Minibinder design against a DUF222 domain-containing protein from Aeromicrobium

The binder, a helical protein of 66 residues, covered a mostly helical surface of an Aeromicrobium DUF222 domain-containing protein, where arginines and histidines lay among alanines, aspartates and a leucine. All structures and effects on binding described here were computed, not measured.

Target sequence: MAPDMANALIQRQHLIESRVSALAEAALAQQEAWLKRLGTPPAGDQRLERWLQELRTVVAYRDRYAVDSSAVLGDARSDAQRLDHARAAHAIRRARTISDEACDVSPVVDPRIAVRERSR

Starting binder sequence: SSLLEILEKNEEAFEKFILAYLAESFPGGKPSDEDIREFLEDFLEEFKDRPIIYEKGKRLYEKYSQ

Backbone model:
Amino acid sequence: MAPDMANALIQRQHLIESRVSALAEAALAQQEAWLKRLGTPPAGDQRLERWLQELRTVVAYRDRYAVDSSAVLGDARSDAQRLDHARAAHAIRRARTISDEACDVSPVVDPRIAVRERSR
Amino acid sequence: SSLLEILEKNEEAFEKFILAYLAESFPGGKPSDEDIREFLEDFLEEFKDRPIIYEKGKRLYEKYSQ
Repeated sequence: MAPDMANALIQRQHLIESRVSALAEAALAQQEAWLKRLGTPPAGDQRLERWLQELRTVVAYRDRYAVDSSAVLGDARSDAQRLDHARAAHAIRRARTISDEACDVSPVVDPRIAVRERSR
Repeated sequence: SSLLEILEKNEEAFEKFILAYLAESFPGGKPSDEDIREFLEDFLEEFKDRPIIYEKGKRLYEKYSQ
């Protein structure tokens, strides 16, 4: 592959990644309703980055297929969209797992923390 | 389309395609057997109406369930 073509492809990939990241940040800032399906953003830098990666997969799907409903993924029509739909559905399940692991019942160390979680 | 033809080819081609496709979701990493099984659950639901693809997915799911 010619160097000019390789550079153009790399630059286009960076633009796509930047757009997806911006859309993910916007969704979080707007607290869009469909985000609830991914669970609560987890505490901790590594868990949050893993969760954000799954969010980006979902946002990329929604952007690529113009999903603008409160349904996270909507309906898929073509074979290619259906494969992408399954991958995005899997990303939702992984995001929920990461979120649930962070929000699992914690060992009780502080009675105020335990009372708050159990009462709410 | 070429995607459909890949998915309907032989078992080895199907598995290679699915693993490569899933690797896009795991930057720097390889999906675990559990990740593959869980994706295939969603895949099977998605492709229930395509018997050849569904059967290949089901056999792959069983391979990663052992």

Every swap was made in the binder, and each variant was built on the running best, initially the starting design.

Swapping in leucine in place of Phe17 and asparagine in place of Asp49 was predicted to leave a weaker binder, and neither was kept. Phe17, on helix 2, had rested against target Leu83, while Asp49, in a loop, had formed a salt bridge with target Arg82. The variant could not be placed reliably, and the swaps' effects could not be separated.

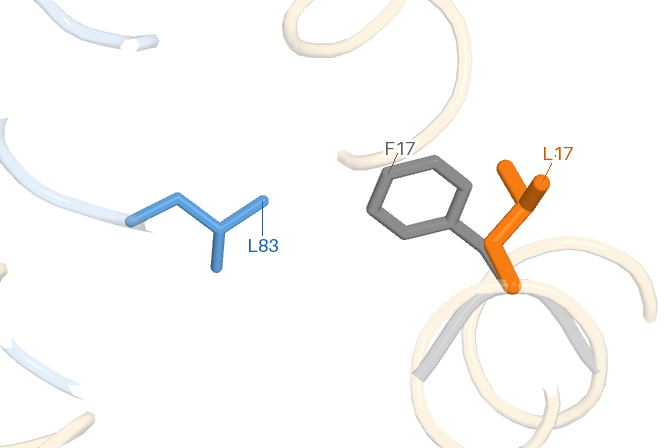
Leucine in place of Phe17 near target Leu83, overlaid on the earlier pose, with the old side chain gray, the new one orange and target residues blue. Here and below, any dashes link polar atoms that lie close in one sampled model; the text goes by what most predictions agree on, which may be fewer bonds.

The variant with methionine in place of Phe26 and leucine in place of Glu46 engaged the target more strongly in the prediction and became the running best. Loop residue 26 still lay against target Arg94. On helix 3, Leu46 gave up a hydrogen bond to target His85 but added contact with target Ala86, a natural partner for a nonpolar side chain. Neither swap could be credited alone.

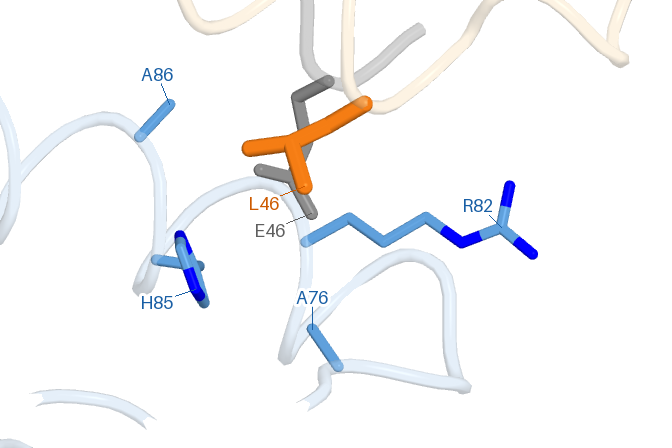
Leucine in place of Glu46, with target Ala76, Arg82, His85 and Ala86.

Were the binder to take on arginine in place of Glu24 and phenylalanine in place of Met26, the predicted result was a loss of binding, so both were dropped. Phe26 touched target His90 and Arg94, but the charge reversal on helix 2 removed a salt bridge with target Arg87, plausibly contributing to the decline.

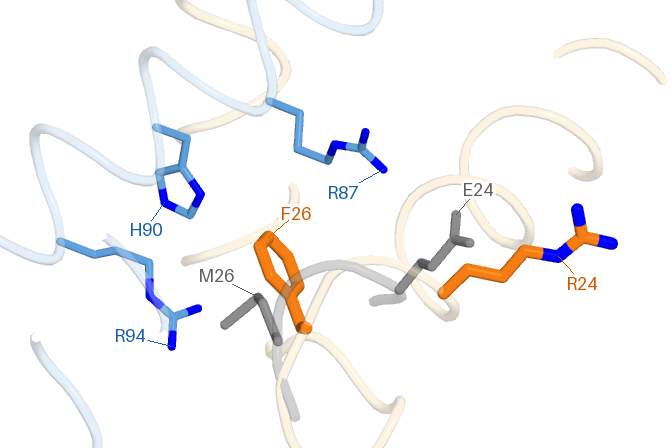
Arginine in place of Glu24 and phenylalanine in place of Met26, with target Arg87, His90 and Arg94.

With tyrosine in place of Ile18, binding was expected to fall far below the running best, and the swap was discarded. Ile18, on helix 2, had only grazed target Leu83, and the variant had no dependable pose. So slight a contact did not explain the loss, though the larger ring may have disturbed the binder's own packing.

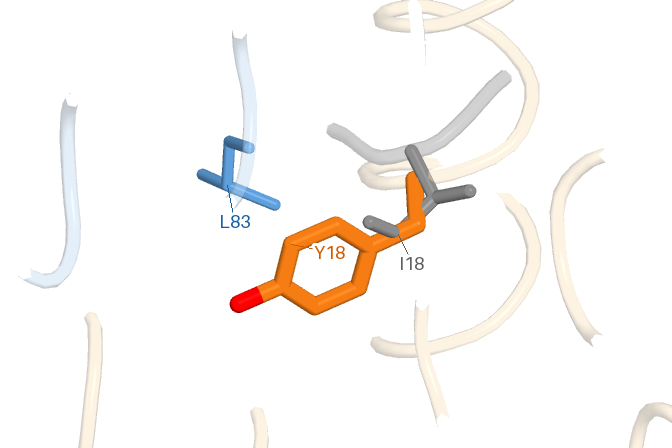
Tyrosine in place of Ile18, with target Leu83.

The predicted verdict on leucine in place of Asp42 was improved binding, making this the running best. Asp42, on helix 3, had touched target Ala86 and formed a salt bridge with target Arg93. Leucine lost the bridge but nestled against target Ala86, Ala89, His90 and Arg93. Covering this alanine-rich patch was apparently worth more than the charge pair.

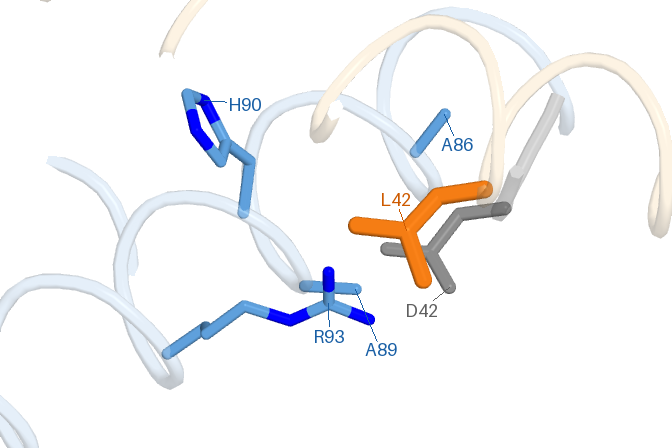
Leucine in place of Asp42, with target Ala86, Ala89, His90 and Arg93.

Carrying histidine in place of Leu22, the binder was modelled as associating far less readily, and leucine stayed. This helix 2 residue had merely brushed target His90, and no trustworthy pose emerged for the variant. A polar ring may have suited the binder's interior poorly, but the contacts gave no clear cause.

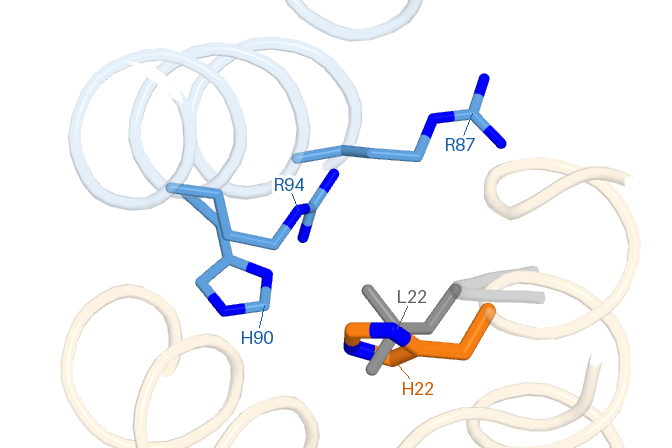
Histidine in place of Leu22, overlaid on the earlier pose, with target Arg87, His90 and Arg94.

Introducing valine in place of Ile36 and serine in place of Asp49 gave a stronger predicted binder, and both were carried forward. Position 36, on helix 3, had no lasting contact with the target before or after. Ser49 traded the salt bridge with target Arg82 for a glancing touch. The contacts did not account for the gain.

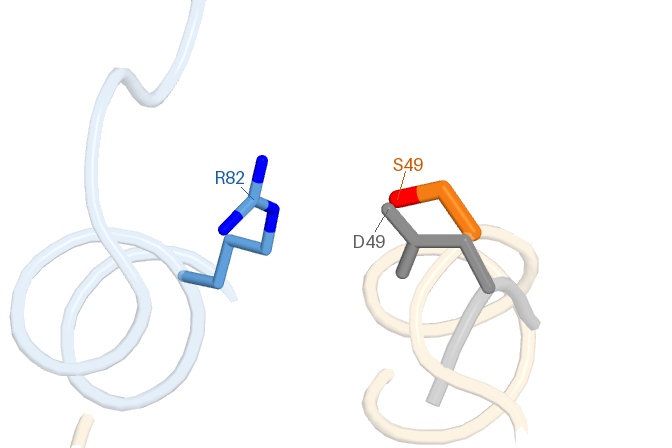
Serine in place of Asp49, with target Arg82.

The variant with arginine in place of Glu38 was computed to engage the target far less strongly and was set aside. Glu38, on helix 3, had hydrogen-bonded to target His90, and the variant found no reliable pose. Arginine probably forfeited that bond while bringing positive charge to an already basic surface.

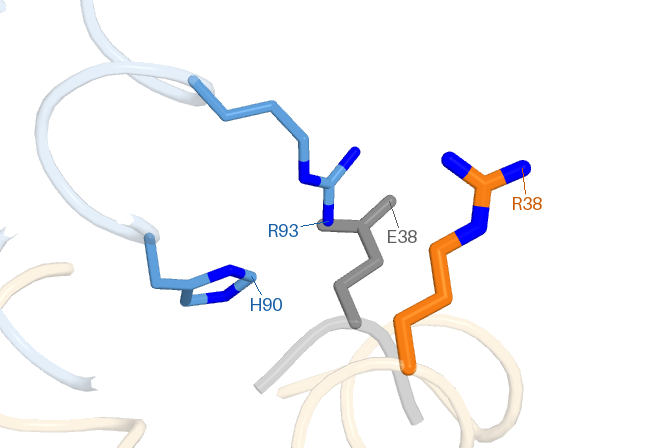
Arginine in place of Glu38, with target His90 and Arg93.

Giving the binder proline in place of Ser49 produced essentially no change in predicted binding, so serine remained. Both residues only skimmed target Arg82, suggesting that this loop position contributed little directly and could accept a rigid residue.

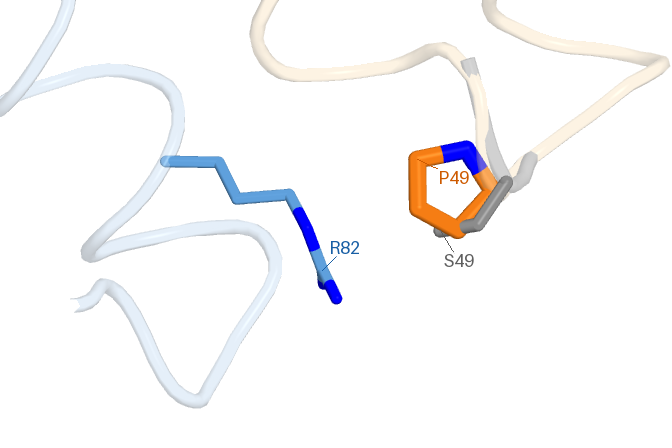
Proline in place of Ser49, with target Arg82.

With tyrosine in place of Phe17 and aspartate in place of Ser49, binding was expected to stay about level, and neither was adopted. Tyrosine preserved the aromatic contact with target Leu83. Aspartate restored the salt bridge to target Arg82 without evident benefit, perhaps because exposed charges are already well satisfied by water.

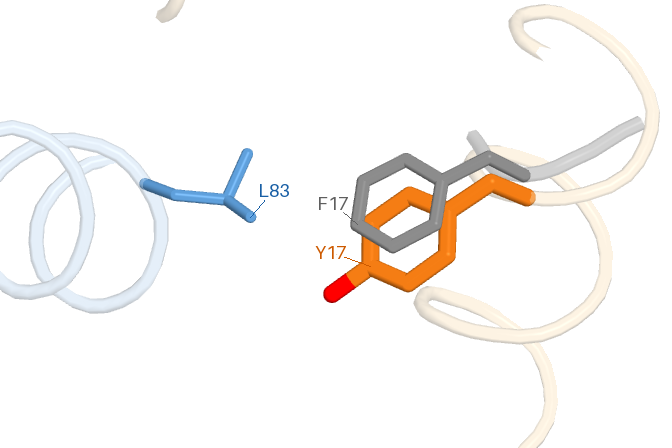
Tyrosine in place of Phe17, with target Leu83.

For glutamine in place of Tyr21 and glutamate in place of Phe39, the computed verdict was much worse binding, and both were rejected. Tyr21, on helix 2, had hydrogen-bonded to target Leu83, Asp84 and Arg87. Phe39, on helix 3, had covered target Leu83, Ala86, Arg87 and His90. The variant lacked a credible pose, possibly because both rings had gone from the middle of the interface.

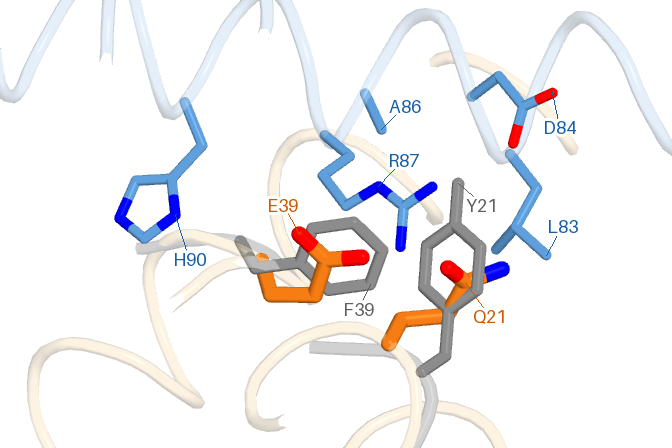
Glutamine in place of Tyr21 and glutamate in place of Phe39, overlaid on the earlier pose, with target Leu83, Asp84, Ala86, Arg87 and His90.

A binder with histidine in place of Tyr21 and glutamine in place of Leu42 was predicted to associate about as readily as the running best, which stood. His21 kept the hydrogen bond to the backbone of target Leu83 and still lay against target Arg87. Gln42 reached target Ala86 and Ala89 but no longer His90 or Arg93. Opposing effects might have cancelled.

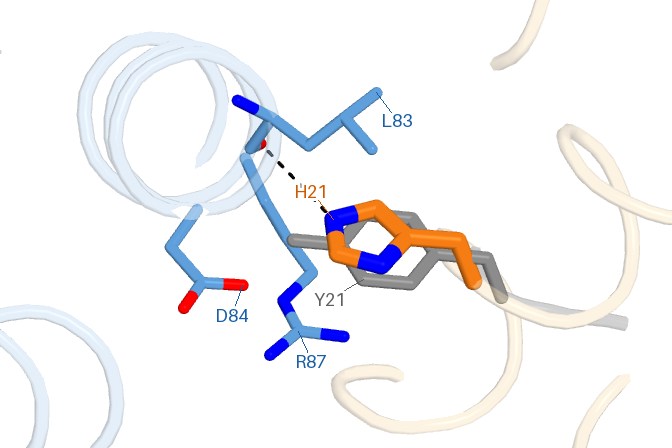
Histidine in place of Tyr21, with target Leu83, Asp84 and Arg87.

Swapping in isoleucine in place of Leu4 and lysine in place of Glu38 left a far weaker predicted binder, and neither was retained. Leu4, on helix 1, had scarcely met target Asp79, whereas Glu38 had bonded to target His90. No convincing pose was found. The result echoed arginine at position 38, although isoleucine may have shared responsibility.

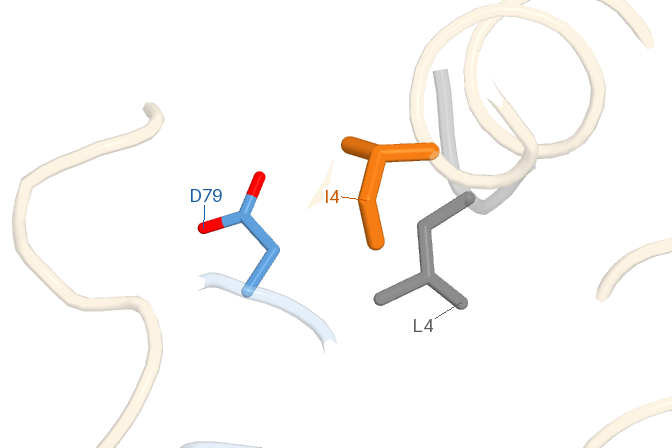
Isoleucine in place of Leu4, overlaid on the earlier pose, with target Asp79.

The variant with leucine in place of both Phe47 and Ser49 engaged the target far less strongly in the model and was dropped. Phe47, on helix 3, had spanned target Asp79, Arg82 and Leu83, and the variant's placement was uncertain. Since position 49 had tolerated several residues, losing the ring seemed the likelier cause.

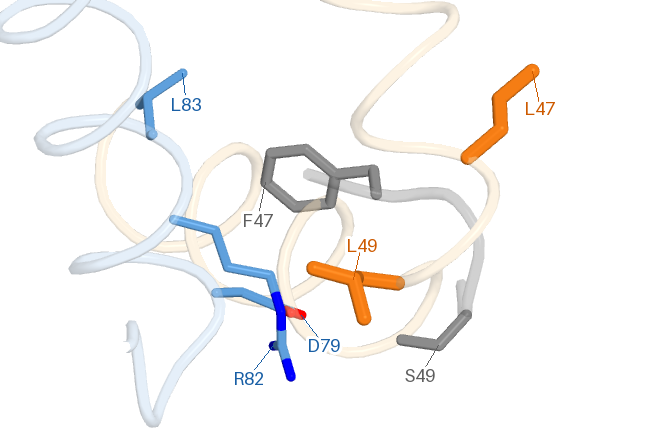
Leucine in place of both Phe47 and Ser49, overlaid on the earlier pose, with target Asp79, Arg82 and Leu83.

When the binder took on histidine in place of Phe47, the prediction was a large loss of binding, so phenylalanine stayed. Again there was no dependable pose. A smaller, polar ring apparently could not replace the broad nonpolar face against target Leu83 and the stem of target Arg82.

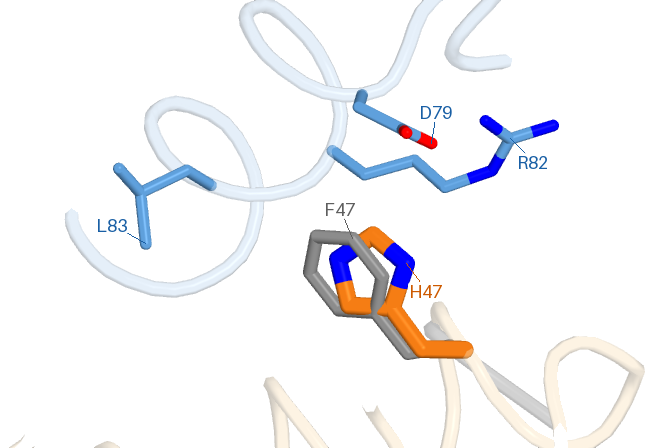
Histidine in place of Phe47, overlaid on the earlier pose, with target Asp79, Arg82 and Leu83.

With histidine in place of Tyr21 and glutamine in place of Leu46, binding was expected to increase, and this became the running best. His21 retained hydrogen bonds to target Arg87 and the Leu83 backbone, while touching target Asp84 without bonding to it. Gln46 left target Ala86, leaned on target Arg82 and hydrogen-bonded to target His85. A neutral amide may have suited this polar edge, though neither swap was tested alone.

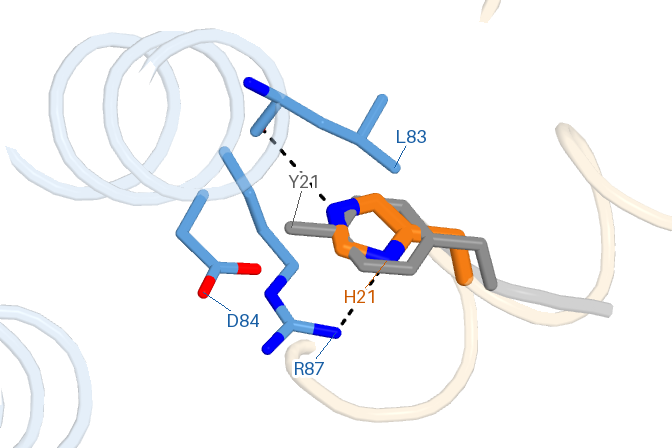
Histidine in place of Tyr21, with target Leu83, Asp84 and Arg87.

The modelled verdict on glutamine in place of Met26 and aspartate in place of Phe39 was sharply worsened binding, and both were discarded. Met26 had rested on target Arg94, and Phe39 on target Ala86, Arg87 and His90. The variant could not be positioned with confidence. As with glutamate earlier, an acid at position 39 was probably a poor substitute for a ring, but again a second swap clouded the comparison.

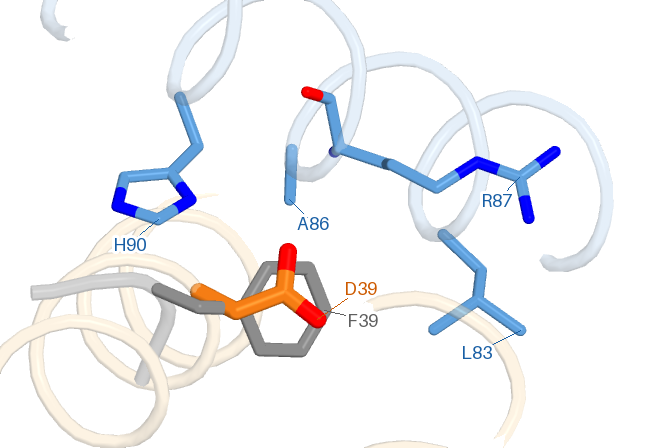
Aspartate in place of Phe39, overlaid on the earlier pose, with target Leu83, Ala86, Arg87 and His90.

With phenylalanine in place of Ser25 and glutamine in place of Glu41, the binder was predicted to associate far less readily, and neither was kept. Ser25, on helix 2, had sat against target Arg87, and Glu41, on helix 3, had formed a salt bridge with target Arg93. Crowding, the missing charge or both could have explained the lack of a reliable pose.

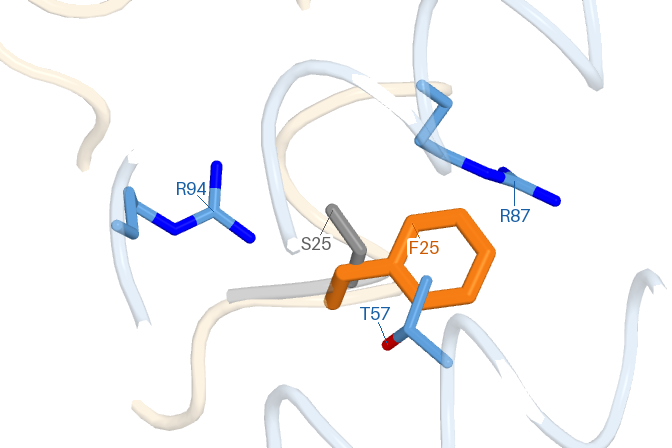
Phenylalanine in place of Ser25, overlaid on the earlier pose, with target Thr57, Arg87 and Arg94.

Introducing aspartate in place of Glu38 and glycine in place of Phe47 gave a much weaker predicted binder with no trustworthy pose, and both were rejected. The shorter acid may have fallen short of target His90. Glycine, which also tends to destabilize helices, left no side chain to cover target Asp79, Arg82 and Leu83.

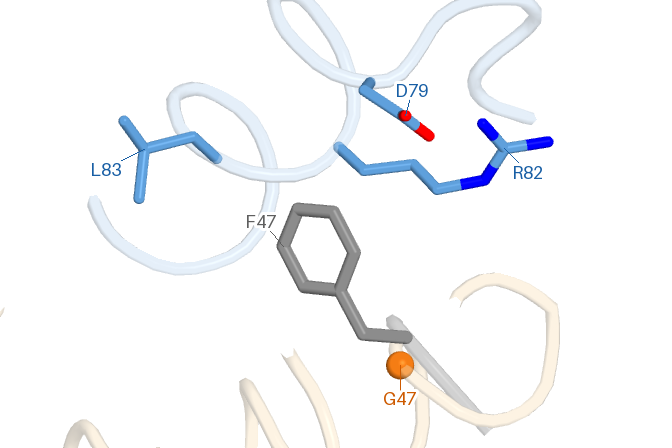
Glycine in place of Phe47, overlaid on the earlier pose, with target Asp79, Arg82 and Leu83.

The best design overall carried His21, Met26, Val36, Leu42, Gln46 and Ser49. It was predicted to bind far better than the starting design, with a confidently modelled interface.

Final binder sequence: SSLLEILEKNEEAFEKFILAHLAESMPGGKPSDEDVREFLELFLEQFKSRPIIYEKGKRLYEKYSQ

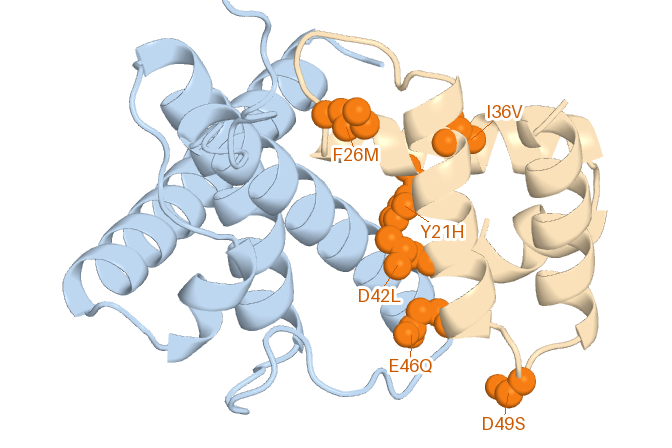
The whole final complex, with the target pale blue, the binder pale orange and side chains that differ from the start as orange spheres.

The predictions favored nonpolar cover along the target helix from Leu83 to His90: phenylalanine at binder positions 39 and 47, an aromatic at 17 and leucine at 42. Around that core they favored a hydrogen-bonding ring at 21 and glutamine at 46, together with glutamates at 24, 38 and 41 facing target Arg87, His90 and Arg93, respectively. Position 49 needed no salt bridge. They disfavored positive charge at 38, tyrosine at 18, histidine at 22 and losing Phe47. On the less certain evidence of paired swaps, they also disfavored acids at 39, arginine at 24 and bulk at 25.